Q: How does a nanobody grip a surface where greasy side chains lie among charged ones? The target is the cell shape determination protein CcmA from Spirochaetales, or possibly one domain of it.

Target: MYEIKDSKPFDTDEEDFDTVMASDISFTGNIRFSKPFMIKGKMNGTIEASSDLLIDTNAEVNADISTERVLVRGKVVGNIKGKKLVYVASTGSVIGDISSAQVVLEPGSVFSGKCSMSGM

Starting nanobody: QVQLQESGGGLVQAGGSLRLSCAASGRTFFIINMGWFRKAPGKEREFVAAINTISGKTYYADSVKGRFAFSRDNAKNTVYLQMNSLKPEDTAVYYCVASEEYYDDVSPESYYDYWGQGTQVTVSS

The two are predicted to dock like this:
């Protein structure tokens, strides 16, 4: 008998991330990192990174973001520059501009802003 | 770093079925595509099938459409390829592949960073 309690996307393993901002954290400031980072809580300010960023389903990010790759499952208000990839999953929401070599907007995602894709 | 472990190959009669498995381990969180290539004697390696691990969307080579089907177990970071109505021309070494790059179509082998060791599928007439 199968019992499905939570439906989660493939690759949501916190052990794959060097840093996890827990869901009960609310941070305001500038975050810089060079290793994979997961946000589950609330973030306001700026994010500057040379690595990968996961914005988890219940996360609320009001920030300008500059990363290598970002997977958005939660809510972002701000501009996103993902050097290689900005992936907005079906649960994801972005209000602001996106700039990346590659942008993916899954059916069901919310995007309001300008999208610019150019080679790196 | 990602490691891929294949299983499920073997010998089967034409018209039969096999299910290939590929388990991914290591840092898998940004593996966006997983799939299969095959190499038959005297032929170039060719794309068989791929799945987007985030959305679940699947892509098949024309030669296998309707006969092969993907499934996955997200909790185990494992993809499965169900191969039905097998033909002698499906005989090949099947390689599991994975990529951290997004590709929304039949994909060339140069897009895959990670390759398994291969598993032999032999279809006798």
């Amino acid at each position: 008998m199968y019992e499905i309690k939570d439906s989660k996307p493939f690759d949501t393993d916190e052990e794959d991330f060097d840093t996890v901002m827990a869901s009960d954290i609310s941070f305001t400031g500038n975050i810089r990192f060079s290793k994979p980072f997961m946000i589950k809580g609330k973030m306001n300010g700026t994010i500057e990174a040379s690595s990968d960023l996961l914005i988890d389903t219940n996360a609320e990010v009001n920030a300008d973001i500059s990363t290598e790759r970002v997977l958005v499952r939660g809510k972002v208000v701000g501009n996103i520059k993902g050097k290689k990839l900005v992936y907005v999953a079906s649960t994801g929401s972005v209000i602001g501009d996106i700039s990346s070599a590659q942008v993916v907007l899954e059916p069901g995602s919310v995007f309001s802003g300008k999208c610019s894709m150019s080679g790196m | 770093q990602v490691q891929l472990q294949e299983s499920g190959g073997g010998l089967v009669q034409a018209g039969g079925s096999l299910r290939l498995s590929c388990a991914a381990s290591g840092r898998t969180f940004f593996i966006i595509n997983m799939g299969w290539f095959r190499k038959a004697p005297g032929k170039e390696r060719e794309f068989v099938a791929a799945i987007n691990t985030i959305s679940g969307k699947t892509y098949y080579a024309d030669s296998v459409k309707g006969r092969f089907a993907f499934s996955r177990d997200n909790a185990k970071n494992t993809v499965y390829l169900q191969m039905n109505s097998l033909k002698p021309e499906d005989t090949a070494v099947y390689y599991c592949v994975a990529s951290e790059e997004y590709y929304d179509d039949v994909s060339p082998e140069s897009y895959y960073d990670y390759w398994g060791q291969g598993t032999q599928v032999t279809v006798s007439s």

A: It has to cover the nonpolar patches without stranding charges away from water. At the start, the binder's F30 lies against the target's D52, R69 and L71, and the binder's Y102 against the target's Y87, Q102 and V104. All structures and outcomes here come from a prediction model, and real binding may differ. Numbering runs sequentially along each chain, without an antibody scheme.

Q: With the start as the working design, what do the binder edits F30->L in CDR1 and T53->D in CDR2 do?

A: The design scores far below the start and is dropped. The F30 ring contacts and the contact of T53 with the target's F10 give way to a pose too uncertain to read. A smaller side chain or a charge beside F10 could each be responsible.

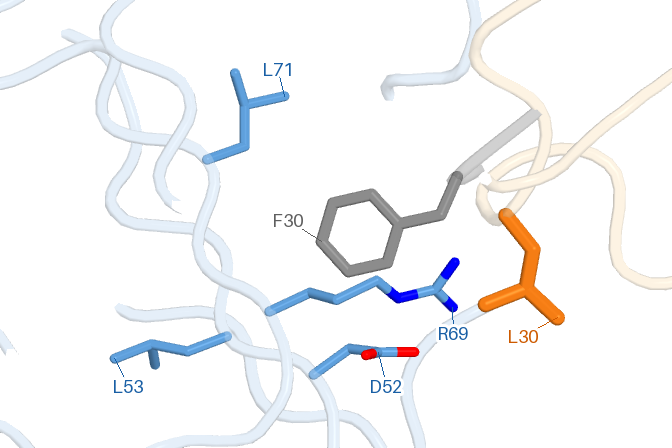
F30->L, laid onto the earlier pose, near target D52, L53, R69 and L71, with the old side chain gray, the new one orange and the target blue. The close-ups each come from a single predicted structure, whose polar contacts are dashed; the text follows the consensus of the predictions, so the two can differ.

Q: What about E101->L in CDR3?

A: It is predicted to stabilize the complex greatly, and this becomes the working design. E101 has no lasting target contact, whereas leucine rests against the target's Q102, perhaps because it sheds water more easily. The pose also shifts. Binder F30 gains a backbone hydrogen bond to target R69, and binder F47 and I51 reach target Y2 and F10, while binder F29 leaves target D16 and binder Y102 leaves target Y87.

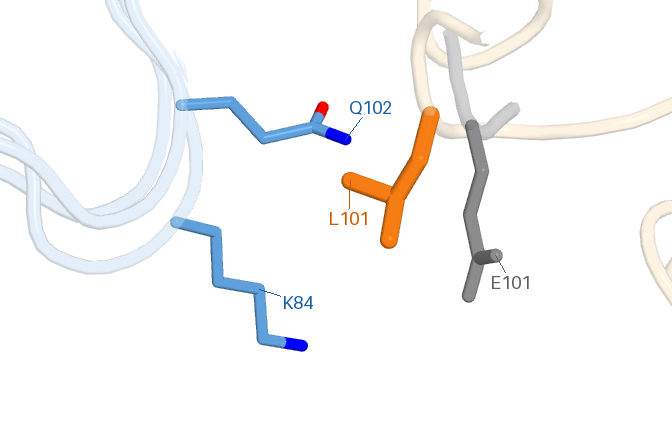
E101->L with target K84 and Q102.

Q: And Y102->L, next door?

A: This scores far below the working design and is set aside. The tyrosine makes a backbone hydrogen bond to the target's Q102 and lies against its V104. With leucine the binder has no reliable placement, which suggests that being hydrophobic is not enough here.

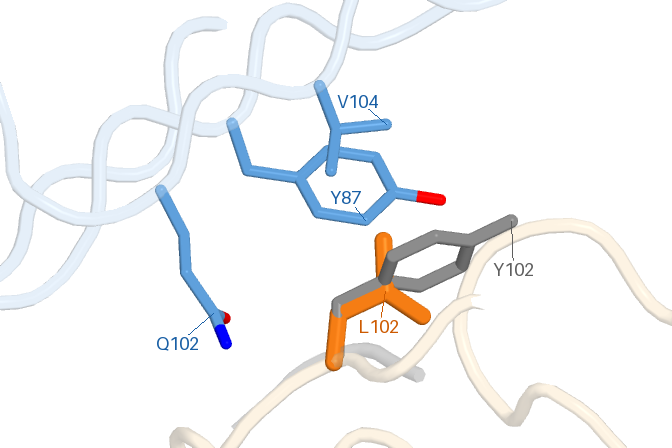
Y102->L with target Y87, Q102 and V104.

Q: How do F30->V and I32->L fare in CDR1?

A: Together they are predicted to destabilize the complex severely, so neither is kept. F30 covers the target's D52 and R69, and I32 its L85 and Y87. After the edits the pose is uncertain. Lost bulk at 30 or altered branching at 32 may spoil the fit.

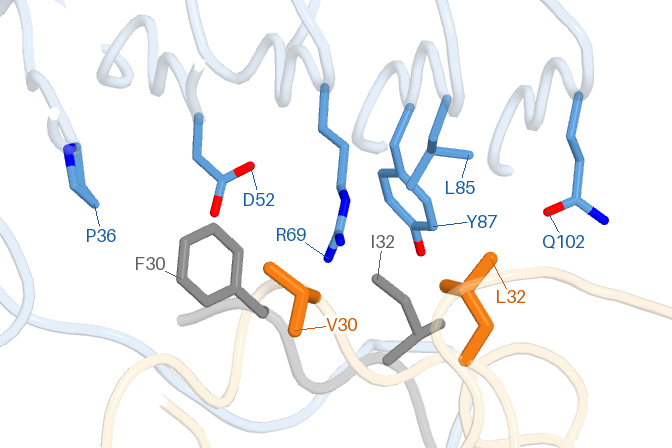
F30->V and I32->L with target P36, D52, R69, L85, Y87 and Q102.

Q: What happens with L101->I and Y102->N?

A: The pair scores far below the working design and is discarded. Isoleucine only grazes the target's Q102, although asparagine retains both the backbone bond to Q102 and the contact with target V104. Elsewhere, binder F30, I32 and N52 lose links to target R69, L85 and Y87, respectively. The disturbance spreads across the loops, but neither edit can be singled out.

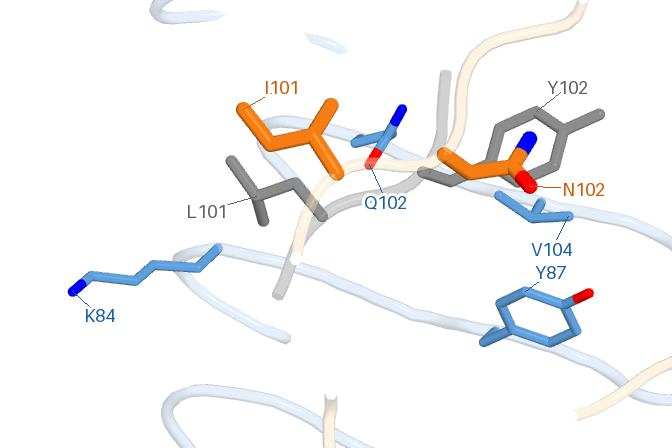
Y102->N and L101->I with target K84, Y87, Q102 and V104.

Q: What of T58->E in CDR2 with Y111->N in CDR3?

A: This design scores above the working design and replaces it. Glutamate keeps the backbone pairing with the target's K5, and trades threonine's additional bond to the K5 backbone for a hydrogen bond and close contact with target S7. Binder R72 also gains a bond to the backbone of target K8. Glutamate's longer reach is a plausible cause, since position 111 has no steady contact before or after, but the edits are not separated.

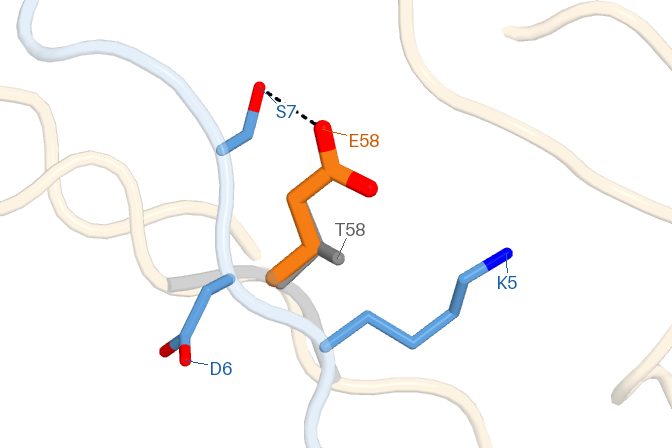
T58->E with target K5, D6 and S7.

Q: Does S55->H in CDR2 change anything?

A: It scores about level, and serine stays. S55 only brushes the target's S7, P9, Y87 and E106, while histidine settles against E106. The added contact brings no evident benefit.

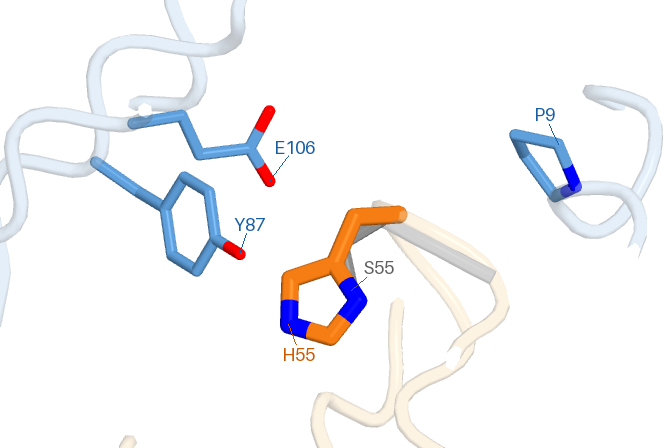
S55->H with target P9, Y87 and E106.

Q: And K57->T in CDR2 with E100->D in CDR3?

A: Predicted stability is essentially unchanged, so the working design stands. Threonine gives up lysine's salt bridge to the target's D6 and most of its contact with I4. Aspartate keeps the backbone bond to target R69 and adds a salt bridge to it, and binder R27 gains one to target D52. Gains and losses may cancel, or these exposed charge pairs may count for little.

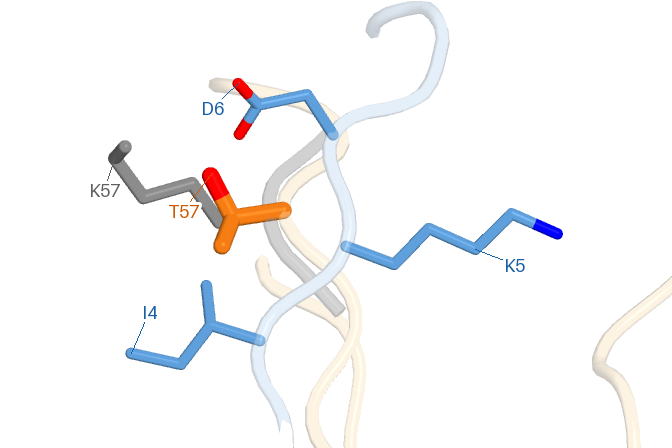
K57->T with target I4, K5 and D6.

Q: What about N33->D in CDR1 with E100->L?

A: These edits are predicted to stabilize the complex, and both enter the working design. Position 33 makes no steady target contact either way, and leucine keeps glutamate's backbone bond to the target's R69. Binder E58 gains contact with target K5, while binder T28 and F29 lose target D16 and L54. These contacts do not clearly explain the gain or assign it to one edit.

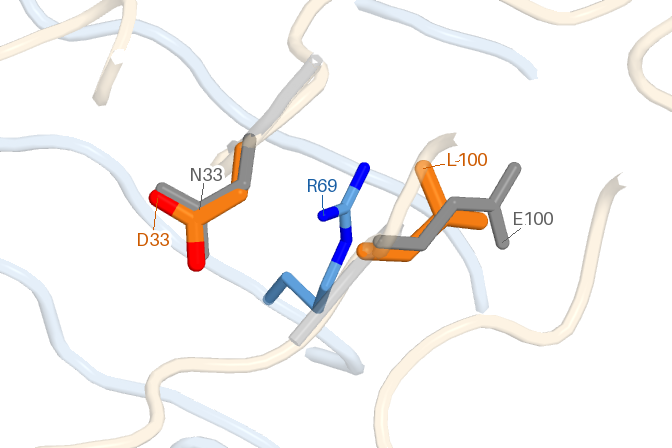
E100->L and N33->D with target R69.

Q: How do G56->H in CDR2 and D105->Y in CDR3 fare?

A: They score far below the working design and are left behind. G56 pairs backbone to backbone with the target's S7, whereas histidine merely skims P9. Tyrosine loses the hydrogen bond from D105 to target Y2. The pose shifts, and despite new contacts elsewhere, binder F47 leaves Y2, binder I51 leaves target F10, and binder T53 loses its backbone bond to F10. The hold on the target's N-terminal stretch appears to loosen.

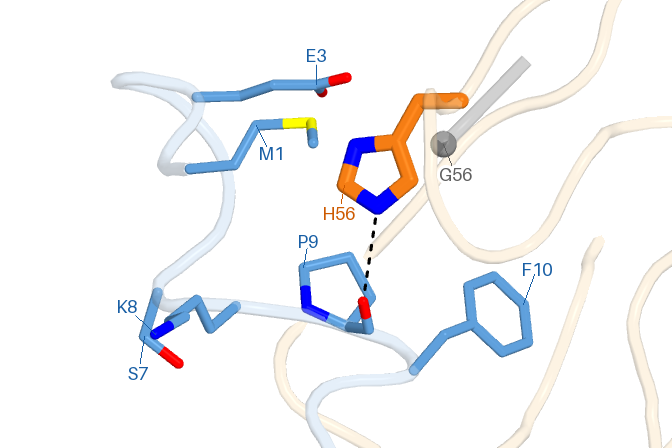
G56->H with target M1, E3, S7, K8, P9 and F10.

Q: And G56->N alone?

A: It is predicted to destabilize the complex, so glycine remains. Asparagine leans on the target's P9, but the backbone bond to S7 disappears, as do the links from binder T53 to target F10 and binder K57 to target D6. Both replacements at 56 lose the S7 bond, suggesting that this pairing needs glycine's small size or backbone freedom.

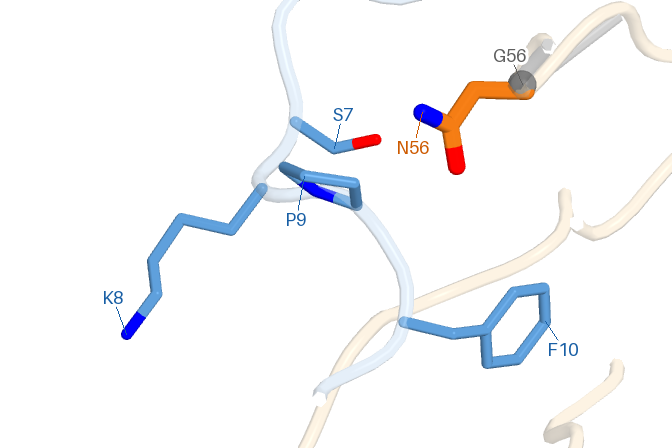
G56->N with target S7, K8, P9 and F10.

Q: What do L101->T and Y102->F do?

A: The result falls far below the working design and is not kept. L101 by now only lightly touches the target's K84, L85 and Q102, and threonine grazes just Q102. Phenylalanine preserves tyrosine's contacts with target Q102 and V104. Such small differences do not account for the drop, which could involve leucine's bulk, tyrosine's hydroxyl or both.

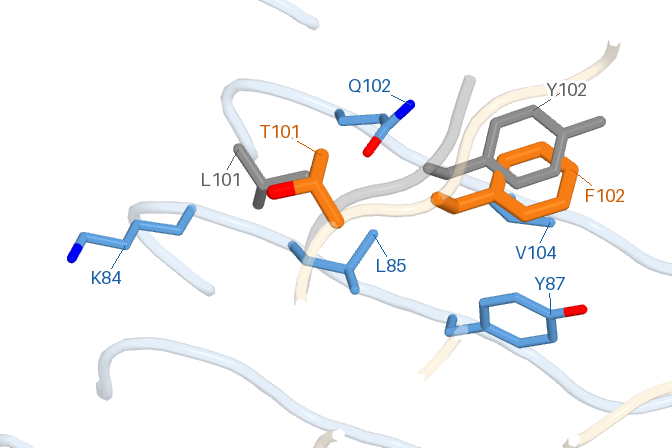
Y102->F and L101->T with target K84, L85, Y87, Q102 and V104.

Q: What about L100->T?

A: The two designs score about the same, and leucine is retained. Threonine makes the same backbone bond to the target's R69, and binder F29 picks up contact with R69. Position 100 seems to work mainly through its backbone.

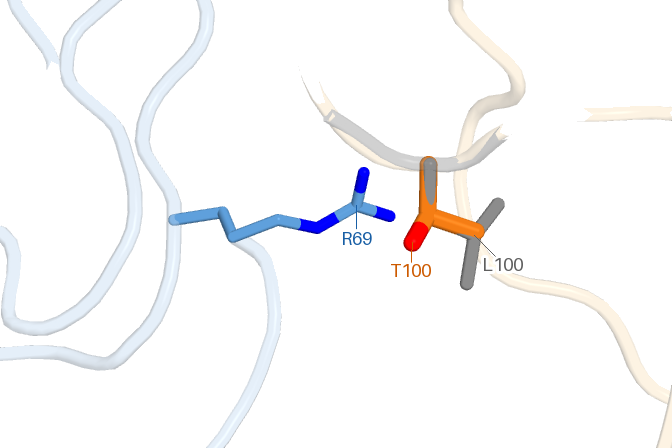
L100->T with target R69.

Q: And E109->P in CDR3?

A: No real change in stability is predicted, and the edit is not carried forward. Neither residue holds a contact with the target, and the loop appears to tolerate proline's rigidity. Binder R27 gains a salt bridge to target D18 and binder F30 reaches target V70, without apparent advantage.

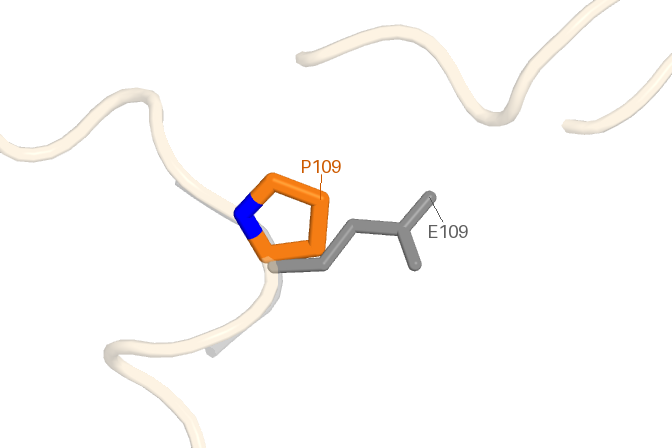
E109->P, with no target residue close enough to be drawn.

Q: How does F30->Y with L100->I come out?

A: A large destabilization is predicted, so the working design stays. Both positions keep their backbone bonds to the target's R69. Tyrosine still lies against target D52 and R69 but loses L71, and binder I32 loses target Y87. The added hydroxyl may push the ring off its nonpolar seat, though isoleucine could contribute.

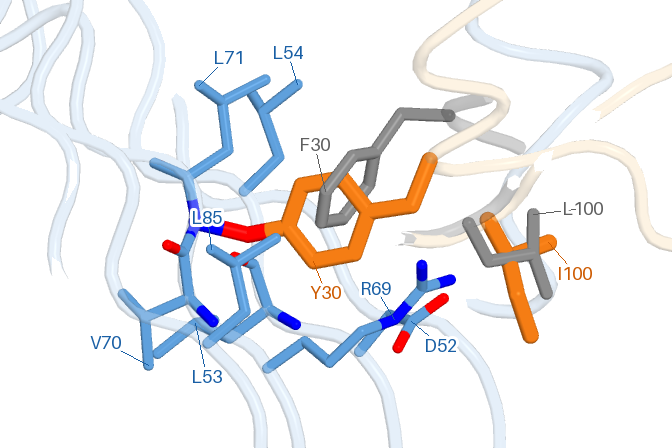
F30->Y and L100->I with target D52, L53, L54, R69, V70, L71 and L85.

Q: What does D105->N do?

A: It scores on a par with the working design, which keeps aspartate. The amide preserves the hydrogen bond to the target's Y2, and binder R72 adds one to target S7. A negative charge therefore seems unnecessary at 105.

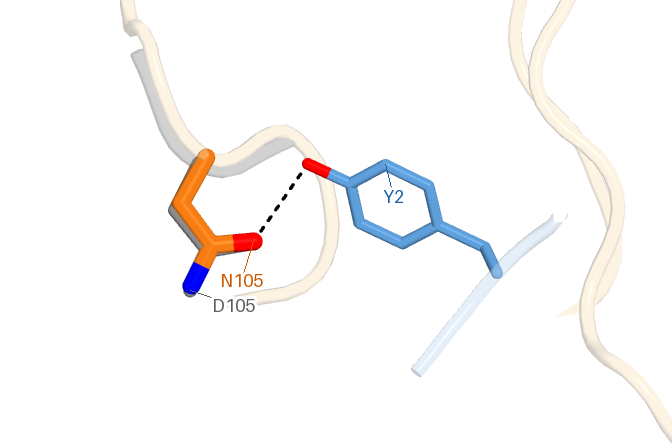
D105->N with target Y2.

Q: And F30->N?

A: This scores below the working design and is dropped. The backbone bond to the target's R69 survives, but the ring's contacts with D52, R69 and L71 vanish. As a lone edit, it shows that the side chain matters in the model, probably by covering L71 and the nonpolar stem of R69.

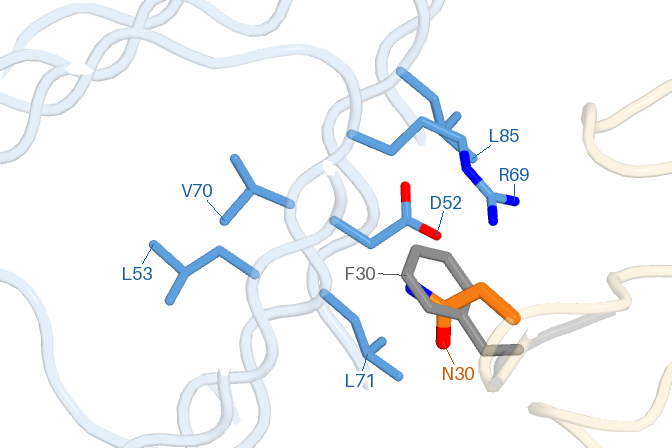
F30->N with target D52, L53, R69, V70, L71 and L85.

Q: What about F30->Q with L100->D?

A: The pair is predicted to destabilize the complex strongly and is not adopted. Both backbone bonds to the target's R69 persist, and glutamine adds a hydrogen bond to target D52, but the ring's close packing is gone. That bond seems a poor substitute, although the aspartate may share responsibility.

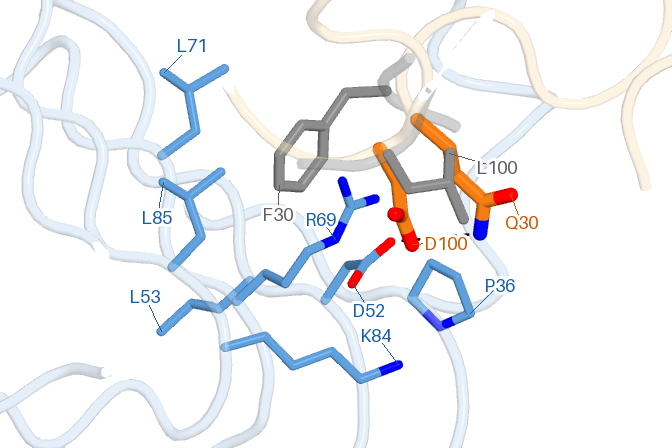
F30->Q and L100->D with target P36, D52, L53, R69, L71, K84 and L85.

Q: Which design is best overall?

A: The one carrying N33->D, T58->E, E100->L, E101->L and Y111->N. It scores far above the start, and its interface is predicted with confidence.

Final nanobody: QVQLQESGGGLVQAGGSLRLSCAASGRTFFIIDMGWFRKAPGKEREFVAAINTISGKEYYADSVKGRFAFSRDNAKNTVYLQMNSLKPEDTAVYYCVASLLYYDDVSPESNYDYWGQGTQVTVSS

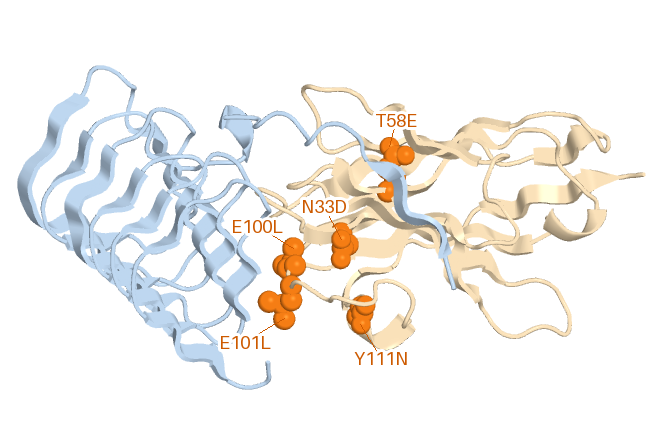
The final complex, with the target pale blue, the binder pale orange and the side chains that differ from the start as orange spheres.

Q: So what does this target want from a binder?

A: The predictions favor nonpolar cover on its strands and backbone pairing along its N-terminal stretch. For the cover, they favor binder F30 over target D52, R69 and L71, with binder I32 and I54 around target Y87 and binder Y102 against target V104. Leucine is preferred to glutamate at binder 101, the largest gain from a lone edit.

For the pairing, binder T53, G56, E58 and Y60 bond to the backbones of target F10, S7, K5 and E3. Glycine is favored at 56, and glutamate at 58 probably helps. Binder I51 and F47 add nonpolar contact with target F10 and Y2, and either aspartate or asparagine at binder 105 can bond to Y2. Binder positions 55, 100 and 109 tolerate the lone edits tried.

The predictions argue against adding a side chain at 56, putting a small polar residue at 30, or swapping the ring at 102 for leucine. Every design that replaces F30, L101 or Y102 scores lower, though most carry two edits, and an extra contact or salt bridge does not by itself make a design better.